Target, a bacterial 2'-5' RNA ligase: MAYLVVAYPKISEFDFNWIQEYRSKNDPRYFNVVKPHFTIVFATGDISQEEFIQEAKKQTENIQQFDFELNIATINQDDSKEYYHEFLVPEKGYAAIVKLHDKLYSGAFYKNLRFDIDFIPHVGIGNADDVQESKKRVDSLNAKSVSIIGKVDTLDILEYKDGKVSTIDQIKLLCQSPNTKNTPLSLQSA

Starting binder, a 66-residue minibinder: MEEFLEEMEDDYFRSSFRSAEDFDDFAEEYIRRFARNPDLRSSENMERLLEKLEDLREEFHELSRL

The binder's third helix and final residue lie against a site that combines nonpolar and aromatic target residues (L4, Y30, A43, H85, I117, Y160) with charged ones (D78, D79, R114). A second patch, binder residues 16 to 20, reaches target D46 and the stretch from Y110 to D116. All structures and effects on binding here are computed, not measured. Each mutant is built from, and compared with, the best design so far, called the template.

## Mutant 1: S16Y, R18L, L66R

Binder S16 hydrogen-bonds to target D46, R18 to target Y110 and F115, and L66 rests against target L4, Y30 and Y160. The mutant is predicted to bind more weakly, with no reliable bound arrangement. Putting a charge among L66's nonpolar neighbors may be costly, though the lost loop bonds could also matter.

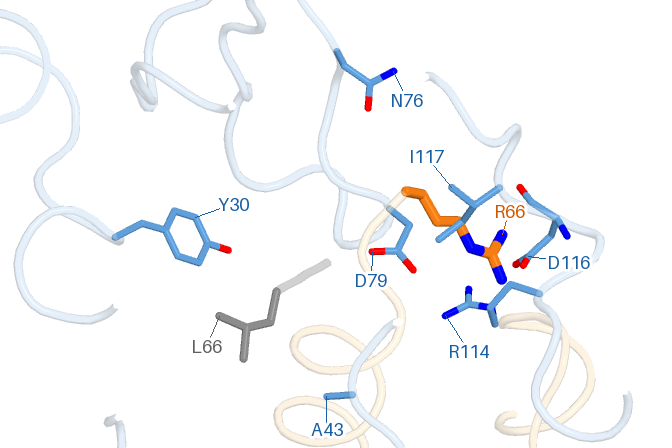
L66R overlaid on the template's pose near target Y30, A43 and R114, with the old side chain gray, the new one orange and target residues blue. Throughout, dashed lines are the polar contacts of just the one model drawn; the description keeps to bonds found in a majority of the models.

## Mutant 2: R65L

Binder R65 hydrogen-bonds to target N76 and Q77, pairs with D78, and lies against H85 and I117. With leucine, predicted binding is weaker and the binder finds no convincing position. A purely aliphatic side chain probably cannot satisfy this partly polar surface.

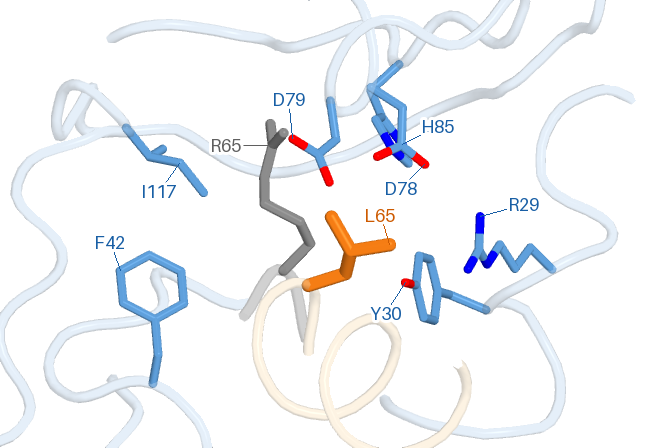
R65L near target D78, H85 and I117.

## Mutant 3: R65Y

The same arginine, with its links to target N76, Q77 and D78, now becomes tyrosine. This mutant is predicted to bind more tightly and becomes the template. Y65 packs against target D78, H85 and I117 and hydrogen-bonds to the D79 backbone. Tyrosine apparently supplies what leucine lacks: a broad ring with a polar tip.

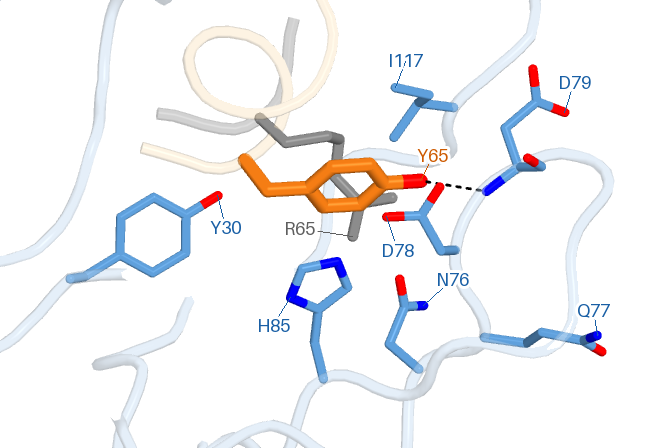
R65Y among target D78, D79, H85 and I117.

## Mutant 4: A20V, F60R, H61S

The backbone of binder A20 bonds to target D116, while F60 only grazes target R114, and H61 target R29, Y30 and D78. Predicted binding tightens, and all three changes are carried forward. V20 packs against target D79 and S80, R60 forms a salt bridge with D79 despite the nearby positive R114, and S61 hydrogen-bonds to R29 and D78. Trading marginal contacts for polar partnerships plausibly helps, but no change is tested alone.

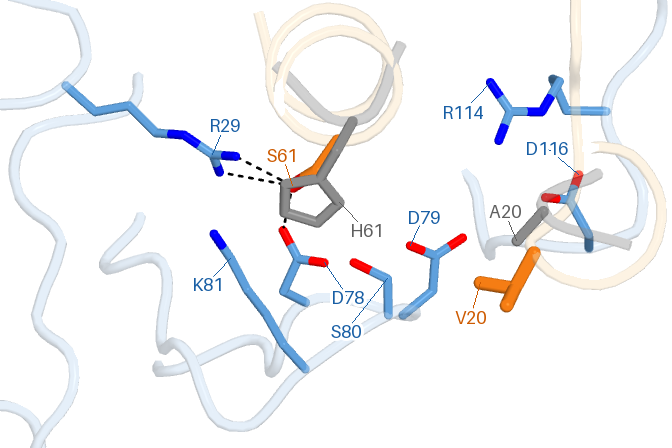
H61S and A20V with target R29, D78, D79 and S80.

## Mutant 5: E58D

Binder E58 forms salt bridges with target R29 and K81. The mutant is predicted to bind much more weakly. D58 scarcely reaches either partner, and contacts from binder F13 and S16 also shift. Aspartate keeps the charge but, one methylene shorter, seems unable to span the gap in this template.

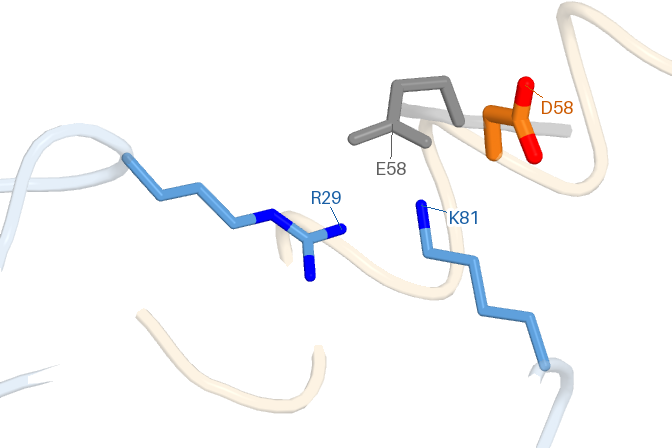
E58D with target R29 and K81.

## Mutant 6: R18V, S61R, E62R

Binder R18 contacts target K111, N112 and R114, S61 bonds to target R29 and D78, and E62 to target Y30 and Y160. Predicted binding is about the same, so the template stays. V18 loses most contact, and R61 pairs with target E82 but approaches the like-charged R29. R62 keeps both bonds and adds packing against target V33. Gains and losses may cancel.

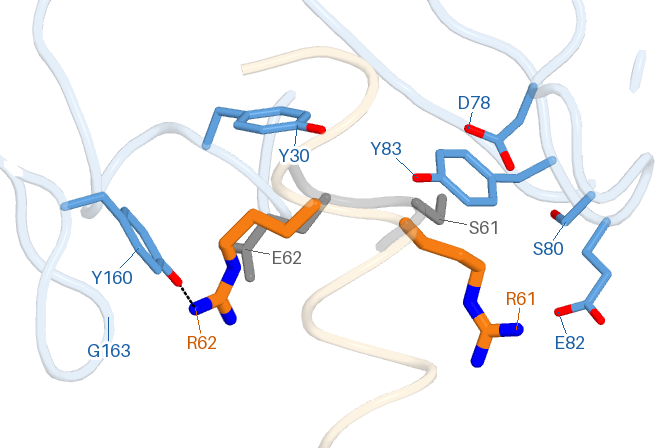
E62R and S61R near target Y30, E82 and Y160.

## Mutant 7: F13L, S16Y, L63I

Binder F13 lies against target M1 and Y160, S16 bonds to target G45 and D46, and L63 touches target A43 and Y160. Weaker binding is predicted. I63 keeps its neighbors, but L13 hardly touches the target and Y16 has no stable contact. Those losses, with the disappearance of binder E58's salt bridges, may explain the decline.

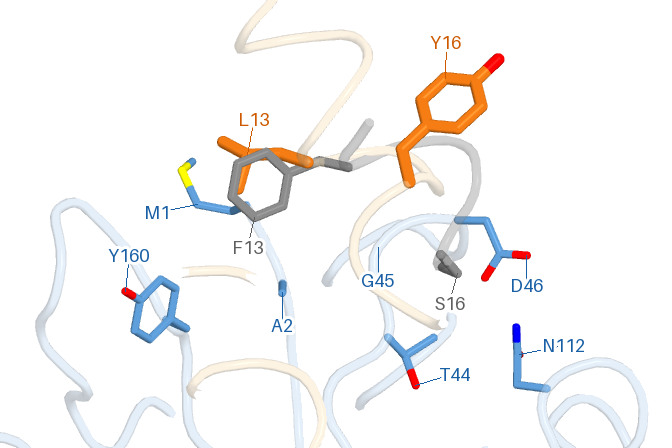
F13L and S16Y near target M1, G45, D46 and Y160.

## Mutant 8: F13L, E59L, R60Q

Binder F13 packs against target M1 and Y160, E59 hydrogen-bonds to Y160, and R60 pairs with target D79. This combination is also predicted to bind more weakly. L59 still lies against Y160, whereas L13 and Q60 largely lose touch with the target, making them the likelier causes.

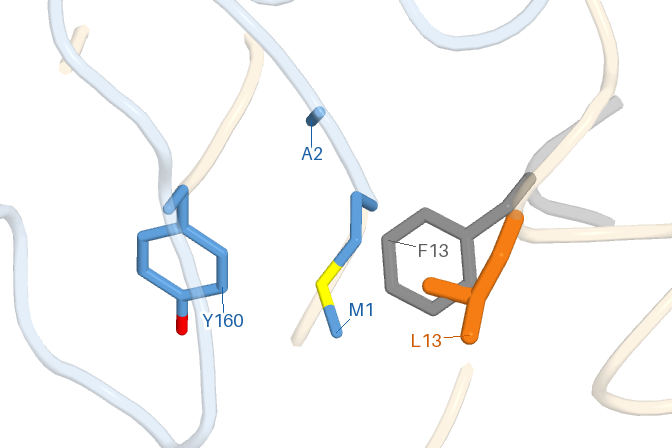
F13L with target M1, A2 and Y160.

## Mutant 9: R18I, E58H, S64G

Binder R18 and S64 both bond to target R114, and E58 pairs with target R29 and K81. Predicted binding falls sharply. I18 retains a backbone bond to R114, but H58 forms neither salt bridge and G64 has no hydroxyl to offer. Glycine may also destabilize the helix.

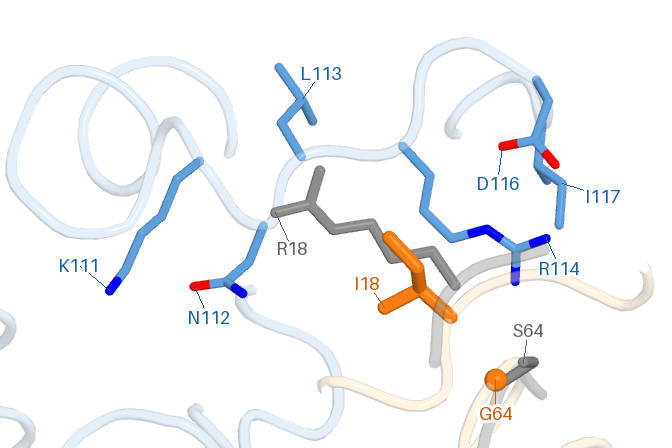
R18I and S64G near target K111, N112 and R114.

## Mutant 10: R14N, Y65E, L66H

Binder R14 only brushes target G45 and D46, Y65 covers target D78 and H85, and L66 sits among target L4, Y30 and V34. The mutant is predicted to bind far more weakly, and its placement is uncertain. Likely reasons are an acid introduced beside target D78 and a polar ring in leucine's nonpolar niche.

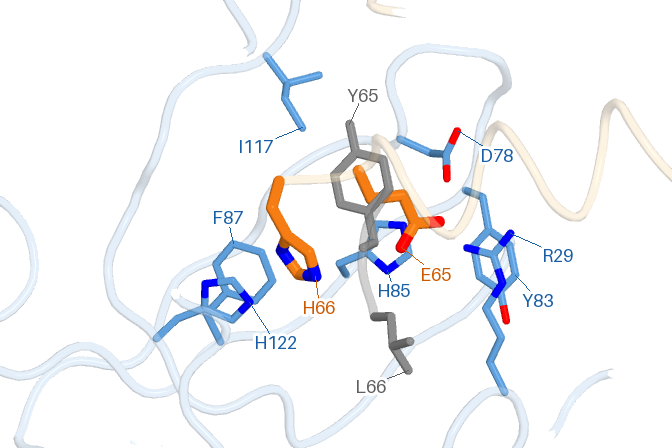
L66H and Y65E overlaid on the template's pose near target D78, H85 and I117.

## Mutant 11: E59W

Binder E59 both packs against and hydrogen-bonds to target Y160. Tryptophan is predicted to weaken binding greatly. W59 leaves Y160 for target A2, and binder residues 16, 18 and 20 each lose a contact. The large ring may fit poorly and displace the binder.

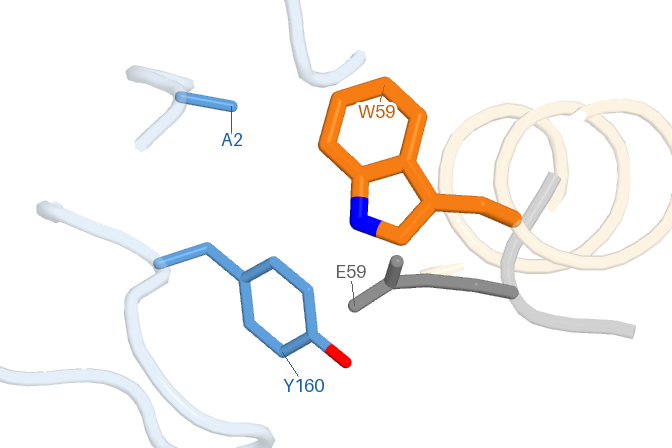
E59W with target A2 and Y160.

## Mutant 12: V20A, E62D, Y65R

Binder V20 touches target D79 and S80, E62 target Y30 and Y160, and Y65 target D78, D79 and H85. Much weaker binding is predicted. A20 keeps only S80, and D62 gains a salt bridge to target R29 but loses Y160 and its packing on Y30. R65 bonds to target N76 instead of D79. Undoing the tyrosine gain of mutant 3 probably contributes.

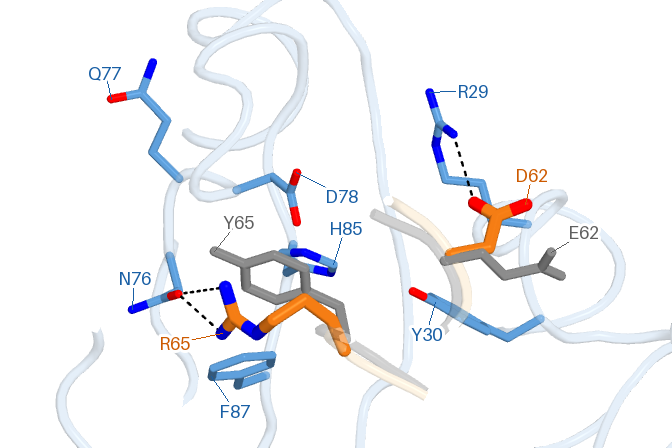
Y65R and E62D near target R29, Y30, N76 and H85.

## Mutant 13: S16P, E59L, E62F

Binder S16 bonds to target G45 and D46, E59 and E62 both bond to target Y160, and E62 also contacts Y30. The mutant is predicted to bind more tightly and becomes the template. P16 makes little contact, L59 packs against Y160, and F62 spreads across target R29, Y30 and V33. Nonpolar packing may outweigh the lost hydrogen bonds, since burying glutamates costs them their water, but the credit cannot be divided.

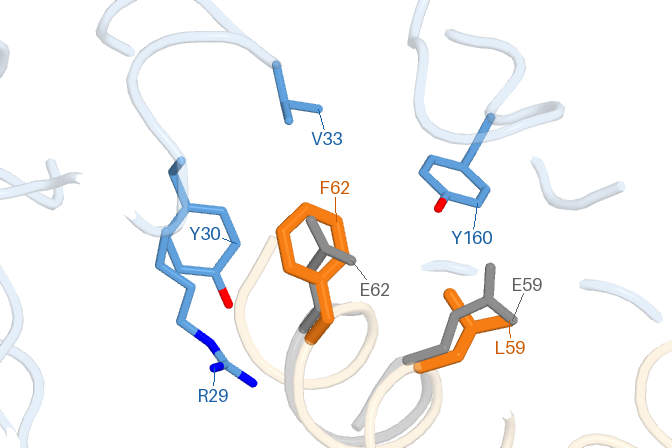
E62F and E59L with target R29, Y30, V33 and Y160.

## Mutant 14: E58D

In the current template, binder E58 only grazes target R29. Predicted binding is essentially unchanged, and the template is retained. D58 forms a salt bridge and a backbone bond with R29, without evident benefit. Unlike in mutant 5, the glutamate has no salt bridges to lose, which may explain why the same change has a different effect.

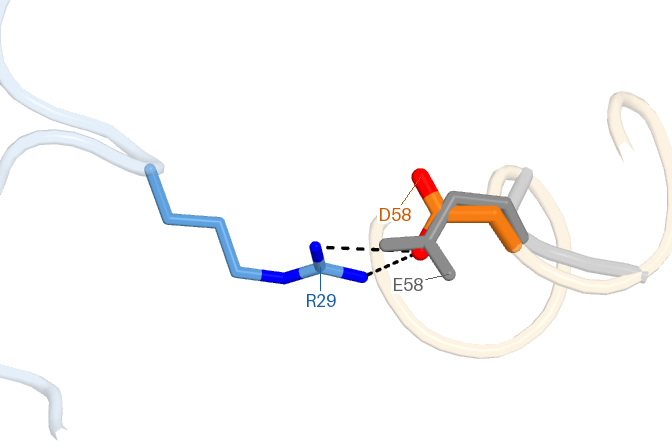
E58D beside target R29.

## Mutant 15: R60Q

Binder R60 pairs with target D79 while lying close to R114. With glutamine, the binder is predicted to bind more weakly. Q60 makes no lasting contact, suggesting that the salt bridge is worth more than the neighboring repulsion costs. The same loss likely contributes in mutant 8.

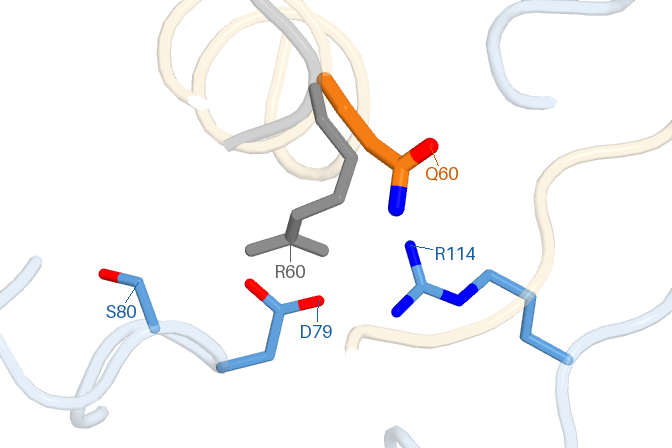
R60Q near target D79, S80 and R114.

## Mutant 16: S42T

Binder S42 lies in a loop with no steady contact with the target. Predicted binding stays about level, and the change is not kept. T42 is equally detached, so its extra methyl group presumably has nothing to engage.

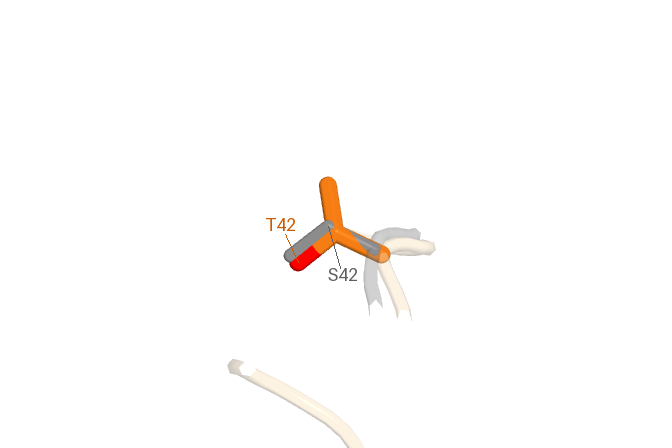
S42T, with no target residue close enough to draw.

## Mutant 17: R60Y, L63H, L66I

Binder R60 pairs with target D79, L63 packs against target A43 and Y160, and L66 against target L4, Y30 and V34. The mutant is predicted to bind far more weakly. Y60 loses the salt bridge, H63 bonds to the A43 backbone but leaves Y160, and I66 keeps only Y30 as a packing partner. Isoleucine's different branching suggests that shape matters here as well as hydrophobicity.

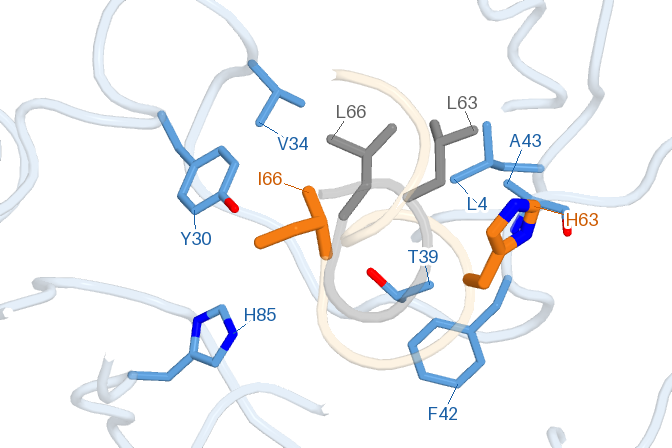
L66I and L63H near target L4, Y30, V34 and A43.

## Mutant 18: R18V, S61E, L66W

Binder R18 now has only faint contacts, S61 bonds to target R29, D78 and Y83, and L66 nestles against target L4, Y30 and V34. Predicted binding drops steeply, leaving no dependable bound structure. E61 may repel target D78, and tryptophan may be too large for the leucine's niche.

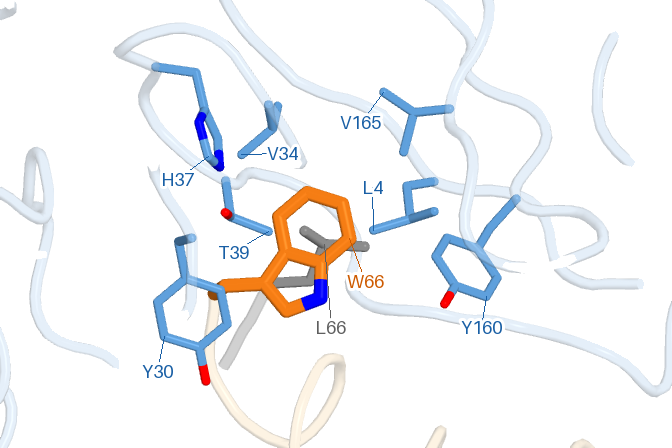
L66W among target L4, Y30, V34 and T39.

## The final design

The best design overall is mutant 13: MEEFLEEMEDDYFRSPFRSVEDFDDFAEEYIRRFARNPDLRSSENMERLLEKLEDLRELRSFLSYL

It carries S16P, A20V, E59L, F60R, H61S, E62F and R65Y. Its interface is modelled with confidence, and it is predicted to bind far more tightly than the starting binder.

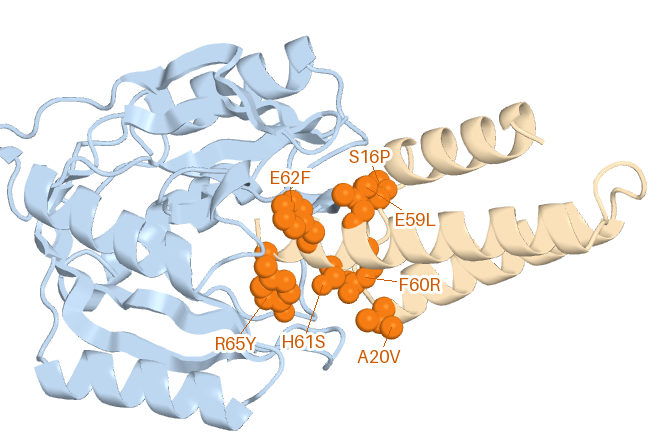
The final complex, with the target pale blue, the binder pale orange and the changed side chains as orange spheres.

Binder positions 59 to 66 carry the interface, with small additions from F13 and V20. The predictions favor nonpolar side chains on the target surface formed by L4, Y30, V33, V34, A43 and Y160: leucine at 59, 63 and 66, and phenylalanine at 62. Toward the charged residues, they favor arginine at 60 for target D79, serine at 61 for R29, D78 and Y83, and serine at 64 for R114. Tyrosine at 65 combines packing against target H85 and I117 with a bond to the D79 backbone.

Single changes argue against tryptophan at 59, glutamine at 60, leucine at 65, and shortening E58 when it bridges to target R29 and K81. Combined changes suggest, less firmly, avoiding acids near target D78 and keeping L66, since every mutant that replaces it is predicted to bind more weakly.